Designing a minibinder against a Mut7-C RNase domain-containing protein

The target is a Mut7-C RNase domain-containing protein from Pseudomonadota.

Target sequence: MESAPRFLCDVMLARLARYLRAAGLDTTLAAETATDAQILREAIDEGRWLLTADRKITEHKAAKGHVLQLPFGSFDLQAAVLSGQFNIDWLSHAFTRCLMDNTPLQPATAEHALQVPEDARQPVEELLVCPNCGRVYWRGSHYKRMRKKLESWQENPAAVATVEPL

Starting binder sequence: QRRRIELDDKELDAVINRLLAAAFQGETGYAREVAERYSRRSRRAAIEQLRKYMRINRDKRPGFERIIAILQ

This is the structural model for those sequences.
Amino acid sequence: MESAPRFLCDVMLARLARYLRAAGLDTTLAAETATDAQILREAIDEGRWLLTADRKITEHKAAKGHVLQLPFGSFDLQAAVLSGQFNIDWLSHAFTRCLMDNTPLQPATAEHALQVPEDARQPVEELLVCPNCGRVYWRGSHYKRMRKKLESWQENPAAVATVEPL
Amino acid sequence: QRRRIELDDKELDAVINRLLAAAFQGETGYAREVAERYSRRSRRAAIEQLRKYMRINRDKRPGFERIIAILQ
Repeated sequence: MESAPRFLCDVMLARLARYLRAAGLDTTLAAETATDAQILREAIDEGRWLLTADRKITEHKAAKGHVLQLPFGSFDLQAAVLSGQFNIDWLSHAFTRCLMDNTPLQPATAEHALQVPEDARQPVEELLVCPNCGRVYWRGSHYKRMRKKLESWQENPAAVATVEPL
Repeated sequence: QRRRIELDDKELDAVINRLLAAAFQGETGYAREVAERYSRRSRRAAIEQLRKYMRINRDKRPGFERIIAILQ
């Protein structure tokens, strides 16, 4: 049962953590107050790869084999590095985890559908719910933007890689 | 000319990111600019990072190797 990697993102990578969860990957986010040593220990103890843009944490001797340093400043570069390390499948399990708390999603019920705004009407069978926080997910504009990004990474992250201007 | 601008950490990170994008894309133009403009210390730091990512992205090795050769 080791086919998909599990991640711990440092706090500076909160947006990346949401996209990894959107891809269906088990991804936790470090506490804002945690030290580098605490975050590294947590990742090791939970069997997670620590994702960070901070070079300093990679200098710990315990980091080898447990930490992946990601380039700062570009999701596309980060996705390319992740795909190279882990052969990530960005799409097959997309939108199966809660973006907010990492919990696997479940099919929504008619009661959950009442939480969707009236102008965002969709069939109940297309809705998912987080059983932990109750958030309902539907295929609106937010979903479409995230899915398009995941599709670009699945197709060829190297070809779409961009870098912020200096 | 081989002299030589020293880079602070943020500037070095930005240069490394552009070199990474170039390596993934097989482009060498920016690497030539880096080789002419920046110090040997800065170039060695960039090479170290490029080699790290080259080991991960083996299918892109030729693009990385060309850039590293230019920076040396």

All structures here are computer models, and every effect on binding is predicted from them rather than measured.

Design 1. The starting binder is the first template, the running best on which changes are made. What follows from F24V in its first helix and K60R in a loop? Prediction: The pair ranks worse. One change shrinks a hydrophobic side chain and the other keeps a positive charge, but neither binder is placed reliably on the target, so contacts cannot explain the result.

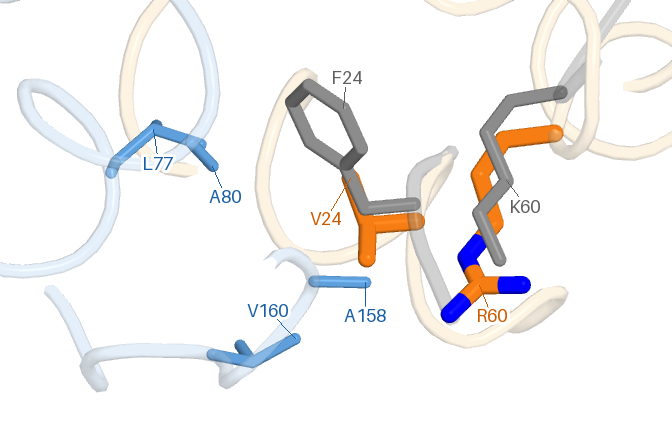
Binder changes F24V and K60R with target L77, A80, A158 and V160, with old side chains in gray, new ones in orange and target residues in blue. These views use one predicted model apiece and draw its polar contacts as dashes; the discussion ignores those that don't recur across predictions.

Design 2. How does the starting binder respond to R18W in helix 1? Prediction: The change is deleterious. A bulky aromatic ring replaces a flexible, charged side chain. The binding mode stays uncertain, leaving the cause unknown, and R18 is retained.

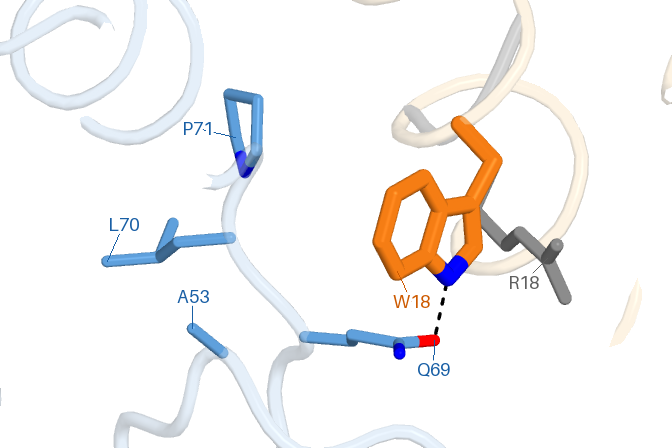
R18W with target A53, Q69, L70 and P71, the old binder superimposed on the new pose.

Design 3. What if F24V is paired with A14V, also in helix 1? Prediction: Binding is expected to weaken. Valine generally suits a helix less well than alanine, but there is still no dependable interface to interpret, and neither change has been tried alone. Both are dropped.

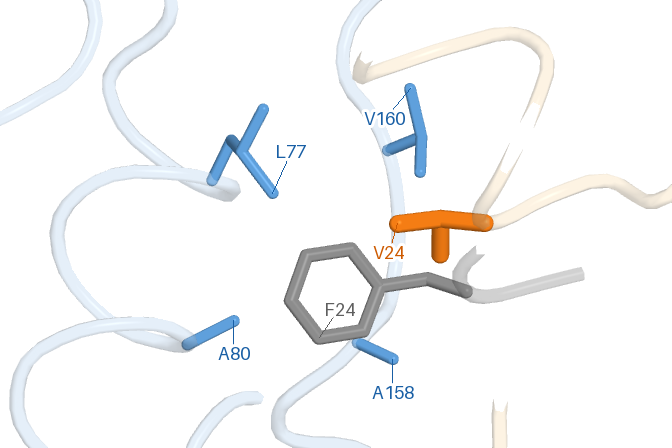
F24V with target L77, A80, A158 and V160.

Design 4. What comes of Q25R in helix 1 together with K52Y in helix 3? Prediction: The modelled interface improves greatly, and this becomes the template. The binder now has a well-defined position. Its Y52 lies against Q69, on a target strand, and hydrogen-bonds to that residue's backbone, while its R25 only grazes target A161 and T162. Tyrosine offers a flat surface and a hydroxyl on a rigid ring, which plausibly suits the strand better than a flexible lysine, although this design cannot divide the credit between the changes.

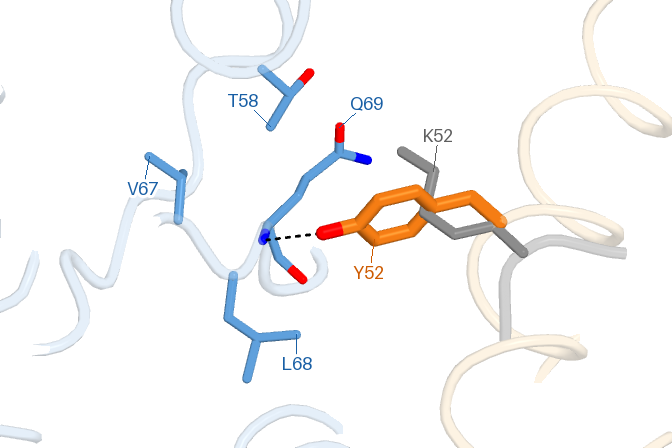
K52Y with target T58, V67, L68 and Q69.

Design 5. How do Q49H and Y52I, both in helix 3, compare with the new template? Prediction: They rank far worse. In the template, binder Q49 rests against target R55 and hydrogen-bonds to target Q69, so both changes affect partners of Q69. Isoleucine cannot form a side-chain hydrogen bond, and histidine has a different reach from glutamine. Either could be why the binder no longer docks reliably, and neither is kept.

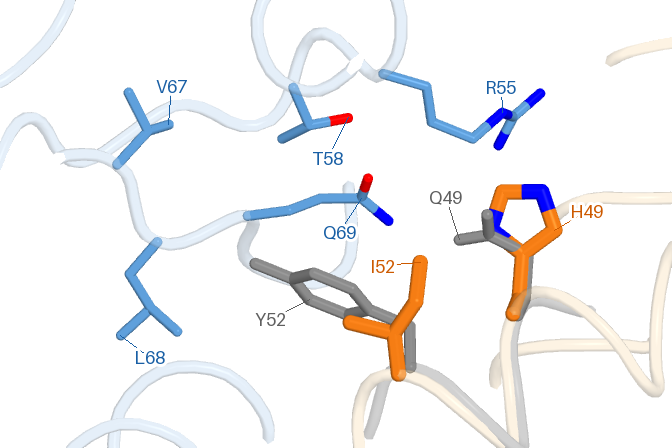
Y52I and Q49H with target R55, T58, V67, L68 and Q69, the variant superimposed on the earlier pose.

Design 6. What is the effect of L20F and R25M in helix 1? Prediction: A large loss, so the template stands. Binder L20 sits against the hydrophobic P71 and L77 of the target, where a phenylalanine ring may fit poorly. Methionine also removes the charge from position 25, which has only marginal contact with the target. The variant has no trustworthy placement, and the two effects cannot be separated.

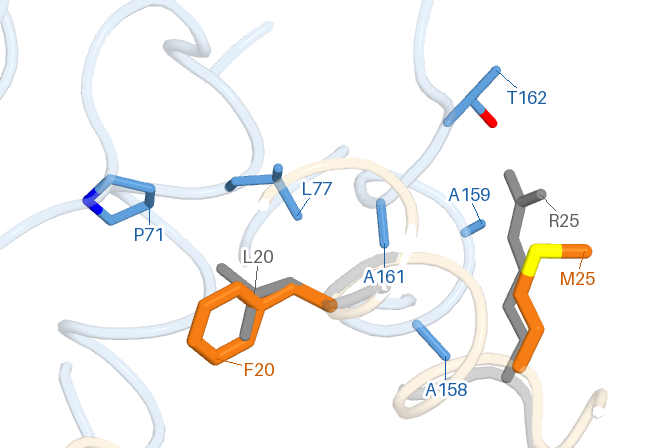
R25M and L20F with target P71, L77, A158, A159, A161 and T162, the variant overlaid on the earlier pose.

Design 7. How does the binder fare with F24L in helix 1 and Y38F in a loop? Prediction: The pair is beneficial and forms the next template. Binder F24 contacts target L77 and A80, whereas the smaller L24 meets A158, in the target's C-terminal loop. Binder R25 also gains a hydrogen bond to the A158 backbone. Position 38 has no consistent target contact with either side chain, so a better fit around position 24 is the likelier explanation, though it is not tested alone.

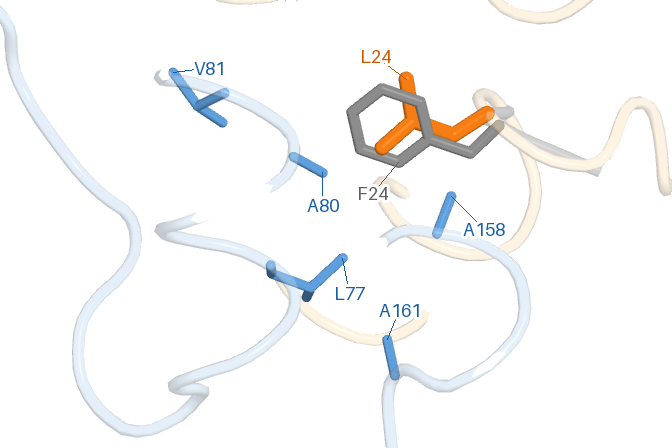
F24L with target L77, A80, V81, A158 and A161.

Design 8. What happens with R25G in helix 1 and Y53E in helix 3? Prediction: The modelled interface deteriorates sharply, and both are discarded. In the template, binder R25 hydrogen-bonds to the backbone of target A158 and A161. Binder Y53 hydrogen-bonds to target Q69 and covers P71 and V81. Glycine removes a side chain and tends to loosen helices, while glutamate brings a charge to a hydrophobic surface. Either may account for the loss of a defined binding mode.

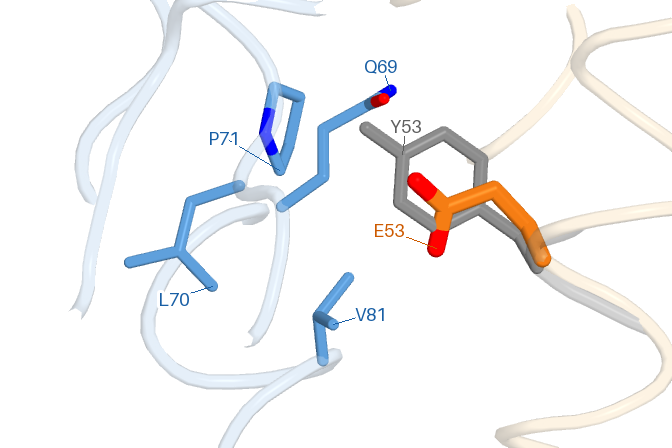
Y53E with target Q69, L70, P71 and V81, the variant superimposed on the earlier pose.

Design 9. What does the single change D13S in helix 1 do? Prediction: It is expected to weaken binding greatly. Binder D13 forms a salt bridge with R55, on a target helix. Serine is shorter and uncharged, and with it the model cannot settle on a placement. Because nothing else changes, this is good evidence that the aspartate helps anchor the binder, probably through that charge pair. D13 stays.

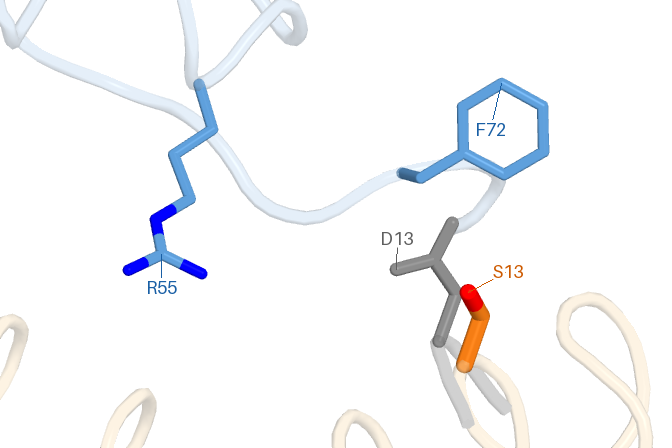
D13S with target R55 and F72.

Design 10. Where does L12I in helix 1, combined with Y52I, rank? Prediction: Far below the template. Binder L12 has no lasting contact with the target, whereas Y52 supplies both a ring and a hydrogen bond to target Q69. Docking becomes uncertain, as it does in the earlier design carrying Y52I. That points to the missing tyrosine, although L12I could also disturb the binder's fold.

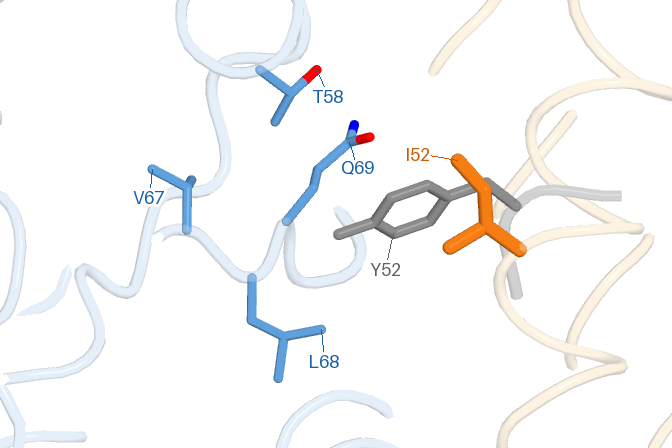
Y52I with target T58, V67, L68 and Q69.

Design 11. What is the result of Y52F alone? Prediction: The change is strongly deleterious and is not kept. Binder F52 still lies against target Q69, but the hydrogen bond to its backbone is gone. A new contact between binder I56 and target G84 does not compensate. Since the two side chains differ only by a hydroxyl, the inference is that position 52 needs the hydrogen bond and that the ring alone is insufficient.

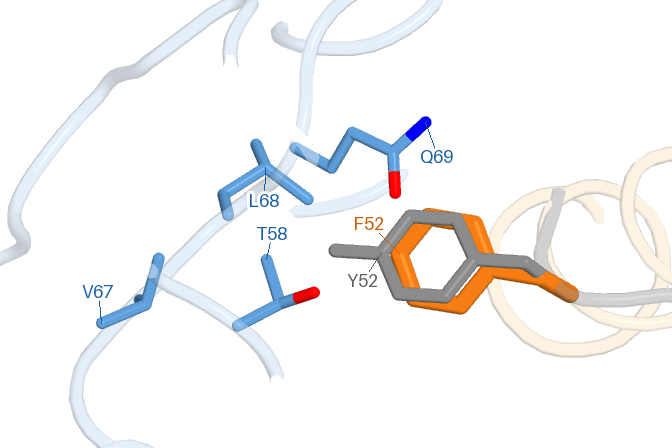
Y52F with target T58, V67, L68 and Q69.

Design 12. How do N17M in helix 1 and R37A in helix 2 affect the ranking? Prediction: The design ranks much worse, leaving the template unchanged. Binder N17 hydrogen-bonds to the backbone of target F72 and touches L77. Methionine instead meets target G73, S74 and V163, without that bond. R37A removes a faint contact with target L166, and binder I56 again reaches target G84. The lost backbone bond is the more plausible cause, but N17M is not isolated.

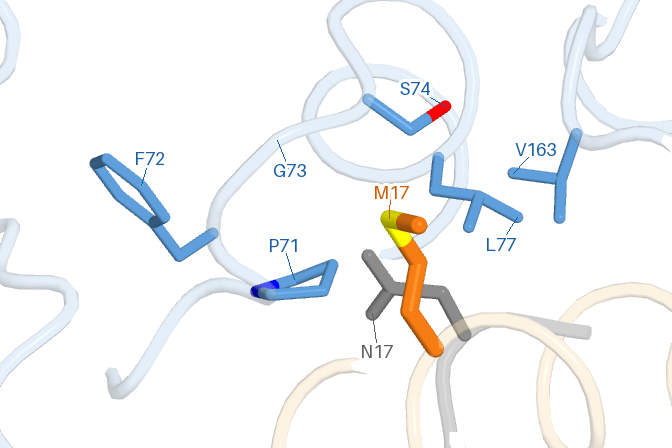
N17M with target P71, F72, G73, S74, L77 and V163.

Design 13. What follows when R25A accompanies Y52E? Prediction: The modelled interface deteriorates severely, and neither change is adopted. Alanine cannot make the bonds from binder R25 to the backbone of target A158 and A161. Glutamate lacks the ring of binder Y52 and, when charged, cannot donate a hydrogen bond. The binder's position becomes unreliable. Given design 11, losing the tyrosine may be enough, so little is learned about position 25.

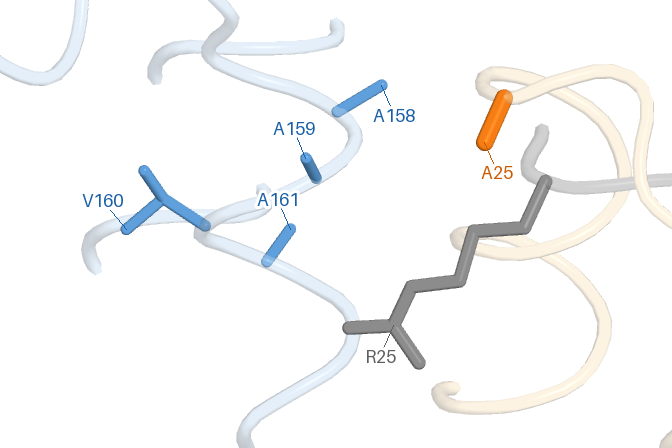
R25A with target A158, A159, V160 and A161.

Design 14. What about L20I together with Y52F? Prediction: The pair is expected to weaken binding substantially and is set aside. Isoleucine branches closer to the backbone than leucine, altering the shape that the binder presents to target P71 and L77. Y52F alone is already costly but retains a defined binding mode, which this variant lacks. That hints at a further cost from L20I.

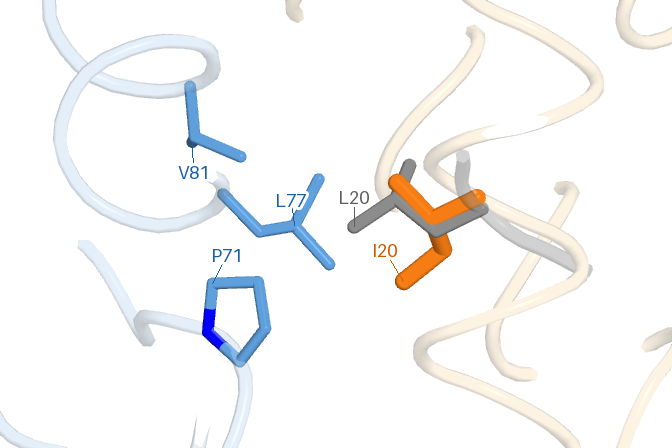
L20I with target P71, L77 and V81.

Design 15. How does the template take I16W in helix 1 and Y52Q in helix 3? Prediction: Another large loss, with both changes rejected. Binder I16 only brushes target R55, and the much larger tryptophan may crowd that region. Glutamine can form hydrogen bonds, but it is shorter than tyrosine and has no ring to lay against target Q69. With no credible docked model, the blame cannot be apportioned.

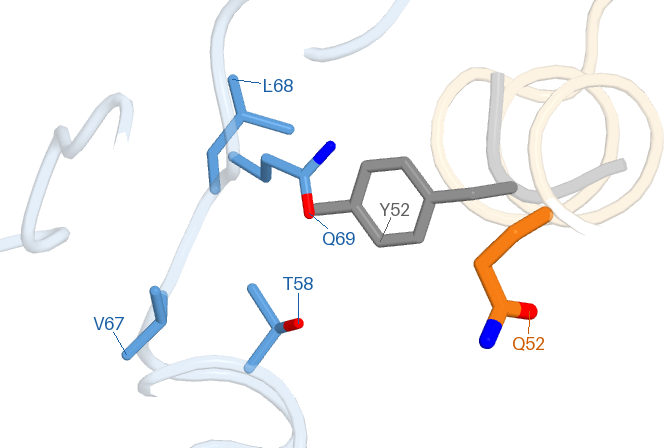
Y52Q with target T58, V67, L68 and Q69, the variant overlaid on the earlier pose.

Design 16. What is the effect of N57F, in the loop after helix 3? Prediction: It is expected to strengthen binding greatly, and the design becomes the template. Binder N57 makes only glancing contact with A80, V81 and G84 on a target helix, while F57 settles against them. These small, nonpolar residues probably offer a shallow surface that a ring covers better than a polar amide does. Contacts shift elsewhere too. Binder D9 gains a salt bridge with target R55, D13 meets target F72, and I56 gains target G84 while leaving L68. Binder L20 loses target P71, and R25 loses its bond to the target's A158 backbone.

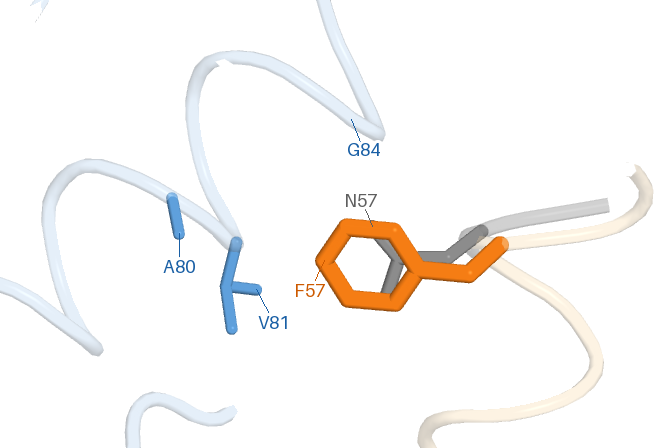
N57F with target A80, V81 and G84.

Design 17. What do Q49E and I56V, both in helix 3, do to this template? Prediction: They are strongly deleterious and are dropped. Binder E49 keeps the hydrogen bond to target Q69 and forms a salt bridge with target R55, but binder D9 loses its own bridge to R55. The smaller V56 still touches target G84 and Q85, and binder R25 regains its bond to the A158 backbone. Acids competing for one arginine, or a looser fit at position 56, might be responsible, but the contacts do not readily explain so large a loss.

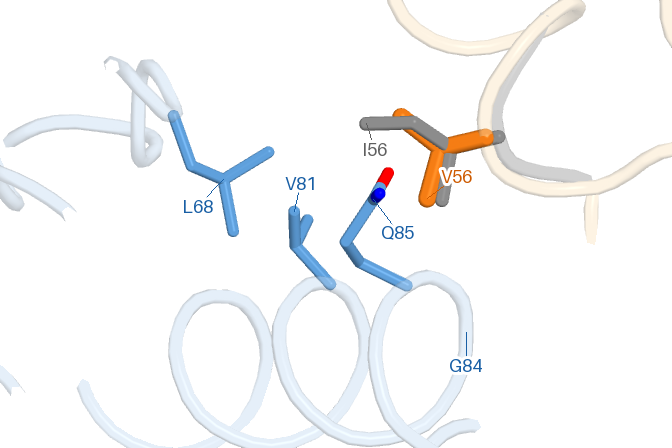
I56V with target L68, V81, G84 and Q85.

Design 18. What happens with R25V alone? Prediction: The change is about neutral, and the template keeps R25. By now the binder's arginine only skims target V160 and A161, and valine has no persistent contact. Position 25 therefore seems to contribute little in this template, whatever its role in earlier ones.

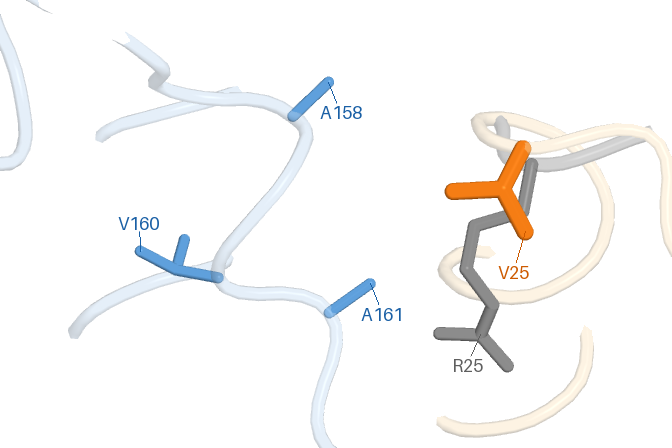
R25V with target A158, V160 and A161.

Design 19. How does E48A in helix 3 fare? Prediction: The ranking is essentially unchanged, and E48 stays. Neither side chain engages the target consistently, and both suit a helix, which probably explains why the change is tolerated right beside binder Q49.

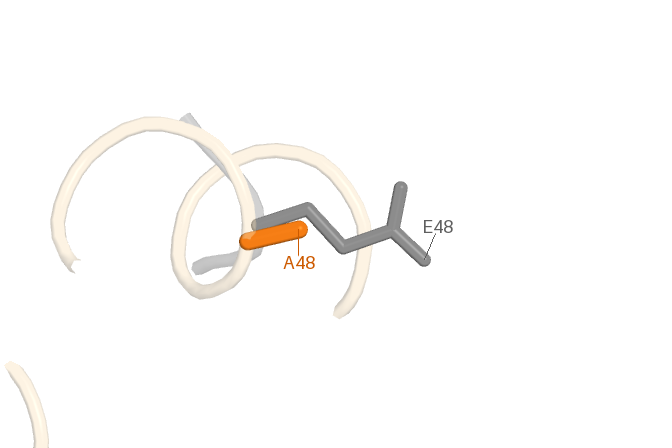
E48A, with no target residue near enough to be drawn.

The best design overall is design 16, which carries F24L, Q25R, Y38F, K52Y and N57F. It ranks far better than the starting binder and has a confidently modelled interface.

Final binder sequence: QRRRIELDDKELDAVINRLLAAALRGETGYAREVAERFSRRSRRAAIEQLRYYMRIFRDKRPGFERIIAILQ

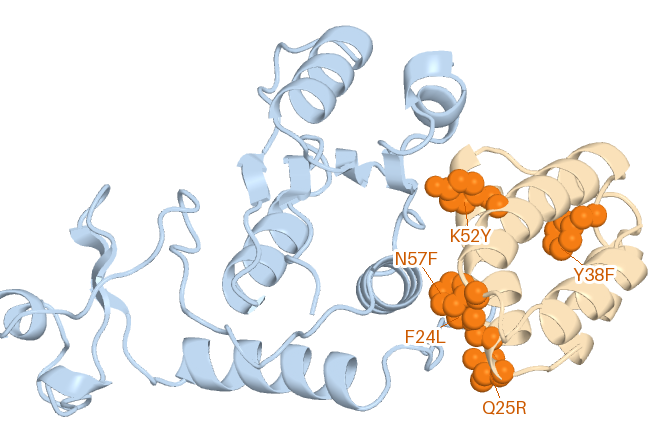
The final complex, with the target in pale blue, the binder in pale orange and side chains that differ from the start as orange spheres.

For this target, the predictions favor precise polar contacts alongside hydrophobic cover. Single changes give the firmest support to three binder positions: tyrosine at 52 to hydrogen-bond with the backbone of target Q69, aspartate at 13 to pair with target R55, and a hydrophobic ring at 57 to cover target A80, V81 and G84.

Paired changes suggest, less firmly, keeping binder N17 for the target's F72 backbone, Q49 and Y53 for Q69, and L20 and I56 for the target helix running from L77 to Q85. Binder Y53 also covers target P71 and V81. In the final model, binder D9 joins D13 at target R55, while binder V15 and R18 lie against the target's C-terminal loop, though their value there is untested. Binder positions 25 and 48 appear tolerant.

The predictions disfavor removing the hydroxyl at 52 or the charge at 13, and they give no support to trading the hydrogen bond at 17 for hydrophobic contact or adding another acid beside target R55.